The surface to be covered on this target, a SnoaL-like domain-containing protein from Pseudomonadota, runs from a proline-containing loop across a helical patch to a stretch of strand. A helical minibinder of 69 residues lies along it. All structures and binding outcomes described here are computed, and none has been measured.

Target sequence: MSTDTNAEKKLSKAETASPTSPLGVLQSILSNPTDLEFVKQFTTDDFIYVSLNYEHPELKRIMPWAGTNEGTEGLVQTFIDVGRYWTTDNFEIQDSFENKNGAAIFGTFTYTSSVLGKTVTSPFSVLARGENGKLSYVQFMEDTFATVRSFRDGGEYFIKANPDGSEIAV

Starting binder sequence: SSDSSEENLKEIEQLRAALLGYIRFNAIMLGFELKKSKDPEERARLIEEFRREMGEQIDAFVERAKELL

The binder's first helix makes most of the contacts, passing from the target's loop around Pro19, over its helical residues Gln27, Ser28 and Ser31, to its strand from Thr88 to Ile93. The second helix reaches the target's Lys13 and Pro19. Each trial mutates the best binder so far, called the reference, and is compared with it.

The first trial puts aspartate in place of Gly21, a first-helix residue that grazes the target's Ser28, Ser31 and Phe38. Computed binding goes down sharply, and the binder can no longer be placed with confidence. Glycine probably lets the helix approach closely, leaving little room for a side chain or for the water a carboxylate needs.

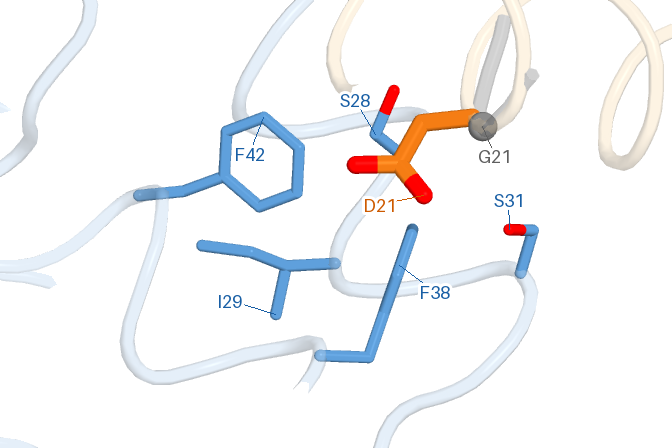
Aspartate in place of Gly21, laid onto the reference pose near target Ser28, Ser31 and Phe38, with the old residue gray, the new one orange and the target's residues blue. The close-ups each come from a single predicted structure, whose polar contacts are dashed; some don't hold up in repeat predictions, and the text doesn't count them.

Next come phenylalanine in place of Tyr22 and histidine in place of Gln57. Tyr22 rests against the target's Ala17 and Pro19 and has a backbone hydrogen bond with its Ser28, while Gln57 meets Pro19 from the second helix. Predicted affinity is about the same, so the reference stays. Phe22 lies against target Ser18, Pro19 and Gly24 and keeps the backbone bond, and His57 still meets Pro19. The tyrosine hydroxyl appears dispensable.

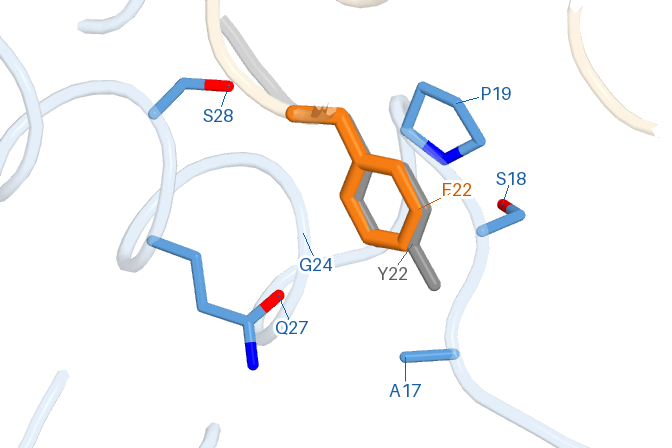
Phenylalanine in place of Tyr22, with target Ala17, Ser18, Pro19 and Gly24.

The third trial has alanine in place of Tyr22 and methionine in place of Phe25, whose ring sits against the target's Gln27, Ser31 and Ile93. The pair is computed to be strongly unfavorable. No reliable binding mode emerges. Losing both rings plausibly strips away much of the central packing, though the cost cannot be divided between them.

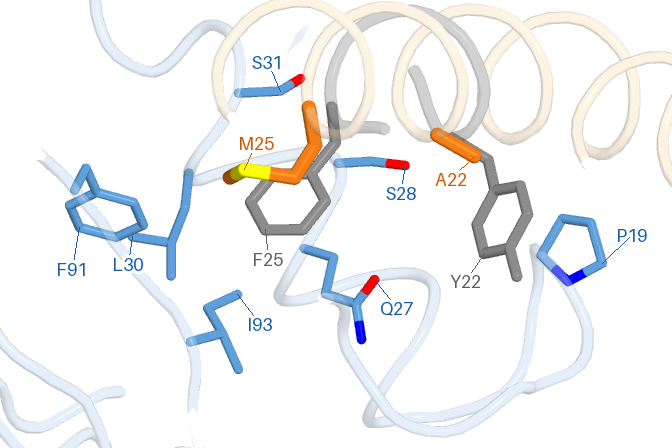
Alanine in place of Tyr22 and methionine in place of Phe25, with target Pro19, Gln27, Ser31 and Ile93.

Farther along the first helix, the fourth trial puts valine in place of Phe32, which covers the target's strand from Thr88 to Phe91. Computed binding is essentially unchanged, and the mutation is not kept. Valine finds no lasting partner, and the binder also loses Met29's contact with target Phe91 and Ala18's backbone hydrogen bond to target Ser28. An extensive contact can apparently contribute little.

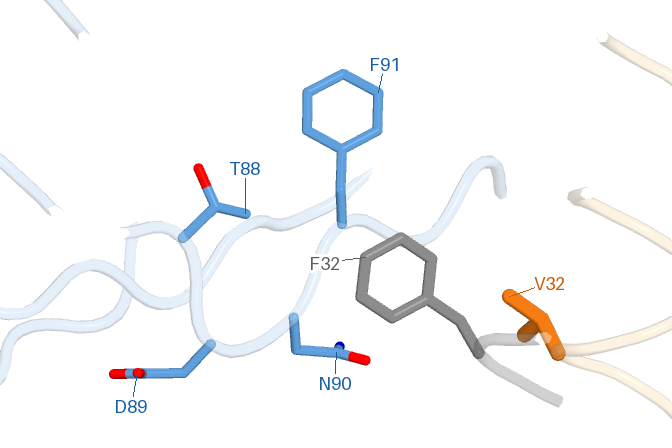
Valine in place of Phe32, beside target Thr88, Asp89, Asn90 and Phe91.

In the fifth trial, tryptophan stands in place of Arg52, a second-helix residue with no persistent target contact. The predicted effect is neutral, and the reference stays. The indole makes no lasting contact either, which probably explains the result. Ala18's backbone bond to target Ser28 again disappears at no evident cost.

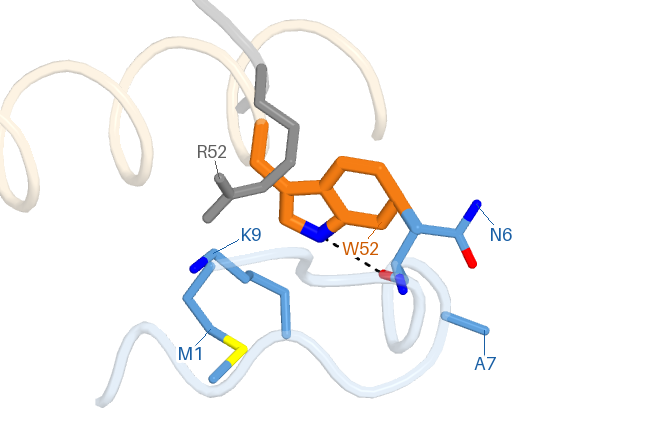
Tryptophan in place of Arg52, with target Met1, Asn6, Ala7 and Lys9.

The sixth trial tests alanine in place of Glu56, also on the second helix and without a regular partner on the target. Predicted affinity hardly moves, so glutamate remains. Alanine is equally uninvolved, suggesting that this charge matters little to the interface.

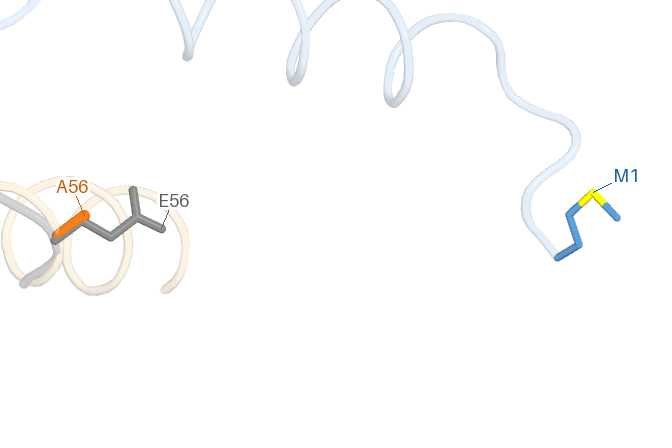
Alanine in place of Glu56, with target Met1.

The seventh trial combines glutamine in place of Leu15, lysine in place of Phe25 and glutamine in place of Glu49. Leu15 brushes the target's Thr20, Phe25 spans its Gln27, Ser31 and Ile93, and Glu49, on the second helix, has no stable contact. This variant is expected to be a much weaker binder. Its position on the target becomes uncertain. Burying a charge where the phenyl ring sat is a likely cause, but the other mutations may contribute.

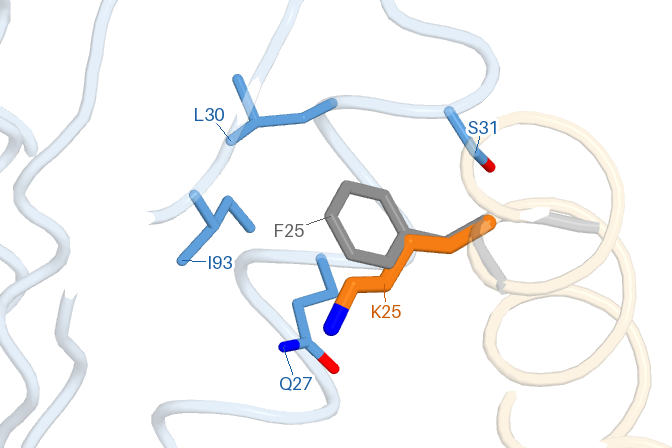
Lysine in place of Phe25, laid onto the reference pose near target Gln27, Leu30, Ser31 and Ile93.

The eighth trial brings histidine in place of Phe25, leucine in place of Ile28 and histidine in place of Phe32. Ile28 leans on the target's Ser31, between the phenylalanines that cover the helical patch and the strand. Computed binding goes down. With no dependable model of the complex, the reason is tentative: histidine may be too small and polar for position 25, although that mutation is not isolated.

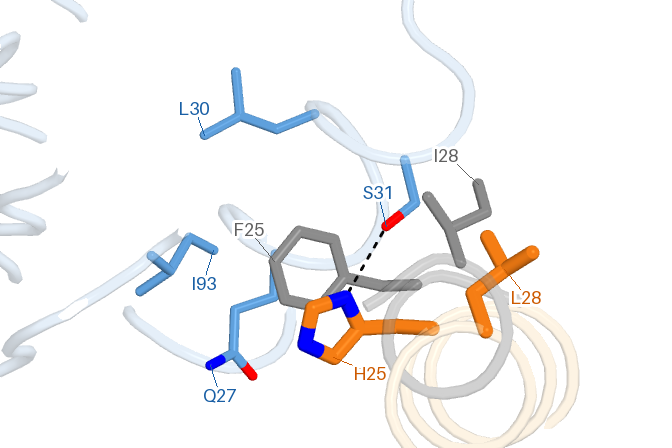
Histidine in place of Phe25 and leucine in place of Ile28, with target Gln27, Leu30, Ser31 and Ile93.

Still working from the starting design, the ninth trial puts histidine in place of Asn26, which only skims the target's Gln27. The mutation is computed to be favorable, and this variant becomes the reference. His26 forms a hydrogen bond with that glutamine. The imidazole reaches a little farther than asparagine's amide, which probably brings a polar atom within bonding distance.

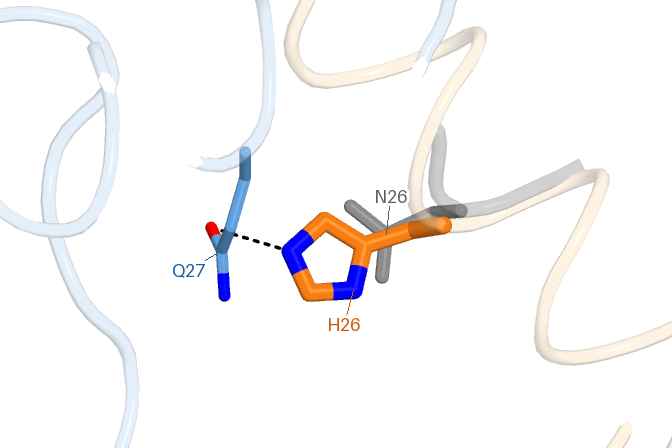
Histidine in place of Asn26, beside target Gln27.

The tenth trial pairs glycine in place of Ala18 with asparagine in place of Phe32. Ala18 touches the target's Pro19 and has its backbone bond to Ser28, while Phe32 now lies on target Asn90 and Phe91. The predicted effect is negative. Gly18 makes only glancing contacts, Asn32 hydrogen-bonds to the backbone of target Phe91, and the binder's Met29 loses its contact there. Since valine was tolerated at position 32, suspicion falls on glycine's missing methyl group and poor helix propensity, but asparagine may share the cost.

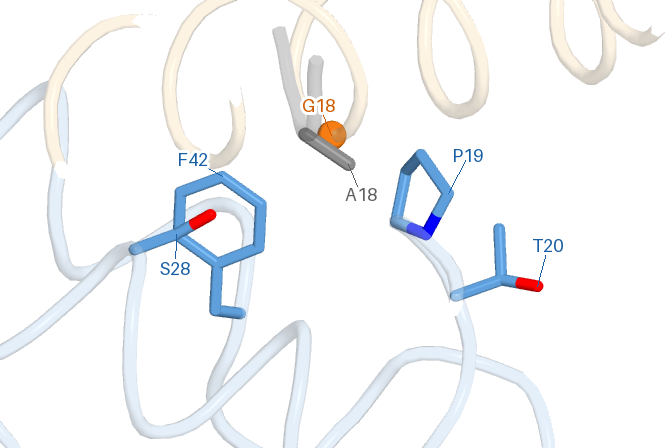
Glycine in place of Ala18, with target Pro19, Thr20, Ser28 and Phe42.

In the eleventh trial, leucine goes in place of Gln14, which has no lasting contact, and lysine in place of Ala18, next to target Pro19. Predicted affinity is lower. Leu14 just reaches the target's Gln41 and Phe42, while Lys18 keeps the backbone bond and lies against target Pro19, Thr20, Val25 and Phe42. These largely nonpolar surroundings may suit a charge poorly, though leucine's part is unknown.

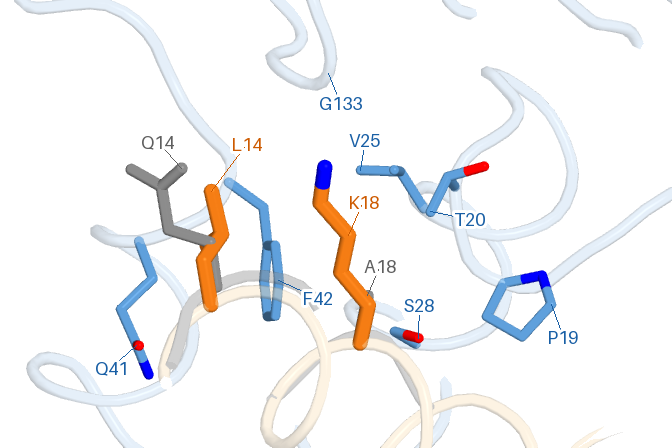
Lysine in place of Ala18 and leucine in place of Gln14, with target Pro19, Thr20, Val25, Gln41 and Phe42.

The twelfth trial changes the same site beside target Pro19, with methionine in place of Ala18 as its only mutation. Computed binding holds level, and alanine stays. Met18 retains the backbone bond and contacts the target's Pro19, Thr20, Phe42 and Gly133. There seems to be room for a flexible, uncharged side chain, but filling it brings no clear gain.

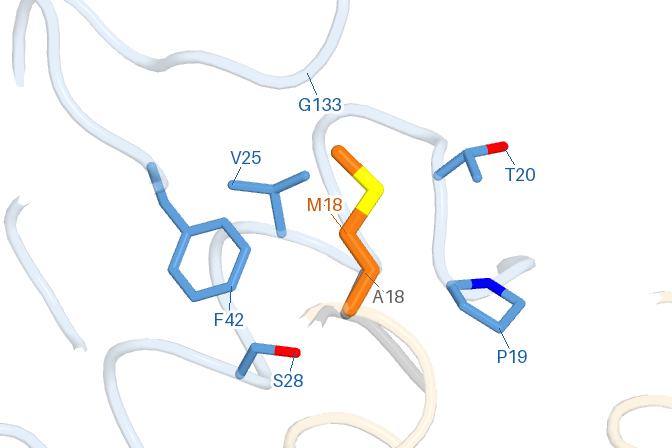
Methionine in place of Ala18, with target Pro19, Thr20, Phe42 and Gly133.

The thirteenth trial puts leucine in place of the binder's Ala17 and glutamine in place of Glu33, both on the first helix. The alanine lightly touches the target's Phe38, Gln41 and Phe42, and the glutamate has no regular partner. The result is expected to be a stronger binder, and both mutations enter the reference. Leu17 settles against target Gln41, the binder's Gln57 gains a hydrogen bond to the backbone of the target's Ala17, and Gln33 remains unengaged. Leucine's longer nonpolar reach is a plausible explanation, but it is not tested alone.

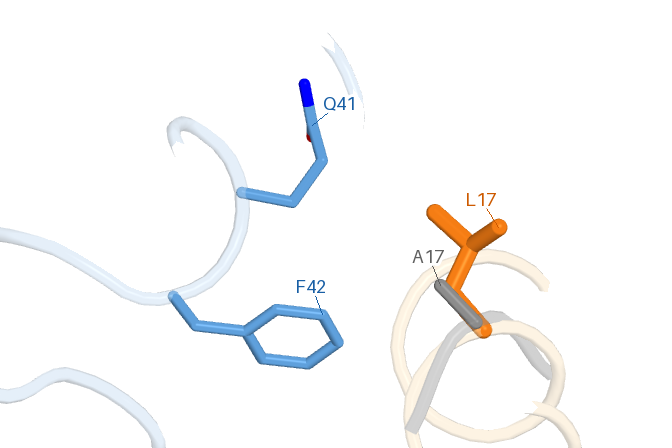
Leucine in place of the binder's Ala17, with target Gln41 and Phe42.

The fourteenth trial has phenylalanine in place of Ala18, by target Pro19, and asparagine in place of His26, the hydrogen-bond partner of target Gln27. Predicted affinity is far lower. Phe18 contacts the target's Pro19, Thr20, Phe42 and Gly133 but lacks the backbone bond to Ser28. Asn26 scarcely reaches Gln27, and the binder's Gln57 loses its new hydrogen bond. Undoing the ninth trial probably accounts for part of the drop, and a rigid ring at position 18 may shift the helix where methionine could adapt.

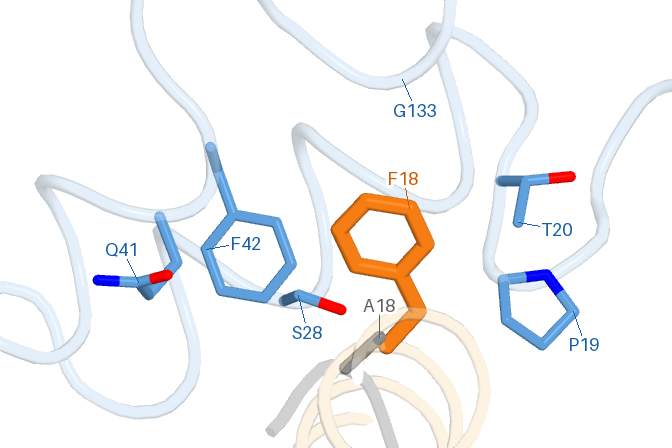
Phenylalanine in place of Ala18, with target Pro19, Thr20, Ser28, Phe42 and Gly133.

The fifteenth trial introduces arginine in place of Glu13, phenylalanine in place of Tyr22 and histidine in place of Gln57. Glu13, on the first helix, has no stable contact. Tyr22 now covers the target's Ala17, Ser18, Pro19 and Gly24, Gln57 meets Pro19, and both hydrogen-bond to the backbone of target Ala17. Computed binding goes up, and all three mutations are carried forward. Phe22 and His57 keep the packing but lose those bonds to Ala17, and Arg13 finds no steady partner, so the contacts do not explain the gain. The mutations at 22 and 57 were neutral together in the second trial, which points to either the charge reversal or the changed background.

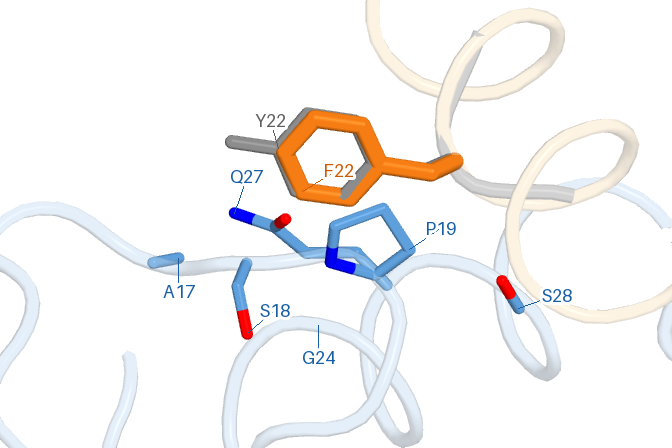
Phenylalanine in place of Tyr22, with target Ala17, Ser18, Pro19, Gly24 and Ser28.

The sixteenth trial sets glutamine in place of Gly21 and leucine in place of Met29. In this reference, Gly21 has a backbone hydrogen bond with the target's Ser31, and Met29 rests on its Phe91. The predicted effect is strongly negative. Gln21 presses against target Ser28 and Phe38 without that bond, Leu29 touches target Phe91 and Ile93, and the binder's Leu17 loses hold of target Gln41. As with aspartate, a side chain at position 21 probably wedges the surfaces apart, although a cost from Leu29 cannot be excluded.

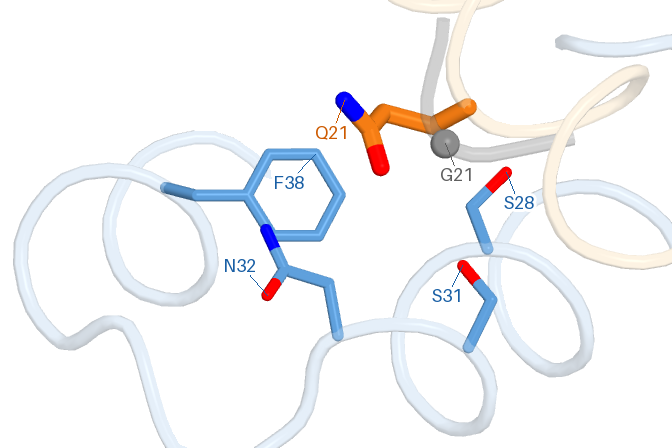
Glutamine in place of Gly21, with target Ser28, Ser31, Asn32 and Phe38.

The best design overall is that of the fifteenth trial, carrying Arg13, Leu17, Phe22, His26, Gln33 and His57. Its predicted affinity is far higher than that of the start, and its interface is modelled with confidence.

Final binder sequence: SSDSSEENLKEIRQLRLALLGFIRFHAIMLGFQLKKSKDPEERARLIEEFRREMGEHIDAFVERAKELL

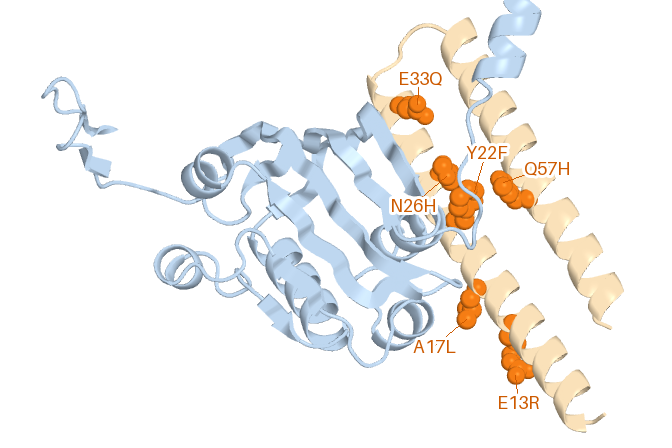
The whole final complex, with the target pale blue, the binder pale orange and the side chains that differ from the start as orange spheres.

For this target, the predictions favor a helix that lies close against the target's Ser28 and Ser31, with glycine at binder position 21. Aromatic rings accompany it: phenylalanine or tyrosine at 22 on the target's Pro19 loop, and phenylalanine at 25 against its Gln27, Leu30, Ser31 and Ile93. Histidine at 26, bonded to target Gln27, is the one gain traced to a single mutation. Position 18 accepts alanine or methionine, and leucine at 17, against target Gln41 and Phe42, belongs to a favorable pair. The binder's Met29, Phe32, Lys35 and Lys36 line the target's strand, with Lys36 in a salt bridge to target Glu92, though the ring at 32 appears optional.

The predictions argue most directly against aspartate at 21, and probably against other sizable side chains there. On the evidence of combined mutations, they also disfavor replacing Phe25, stripping away the rings at 22 and 25 together, and putting glycine, lysine or phenylalanine at 18.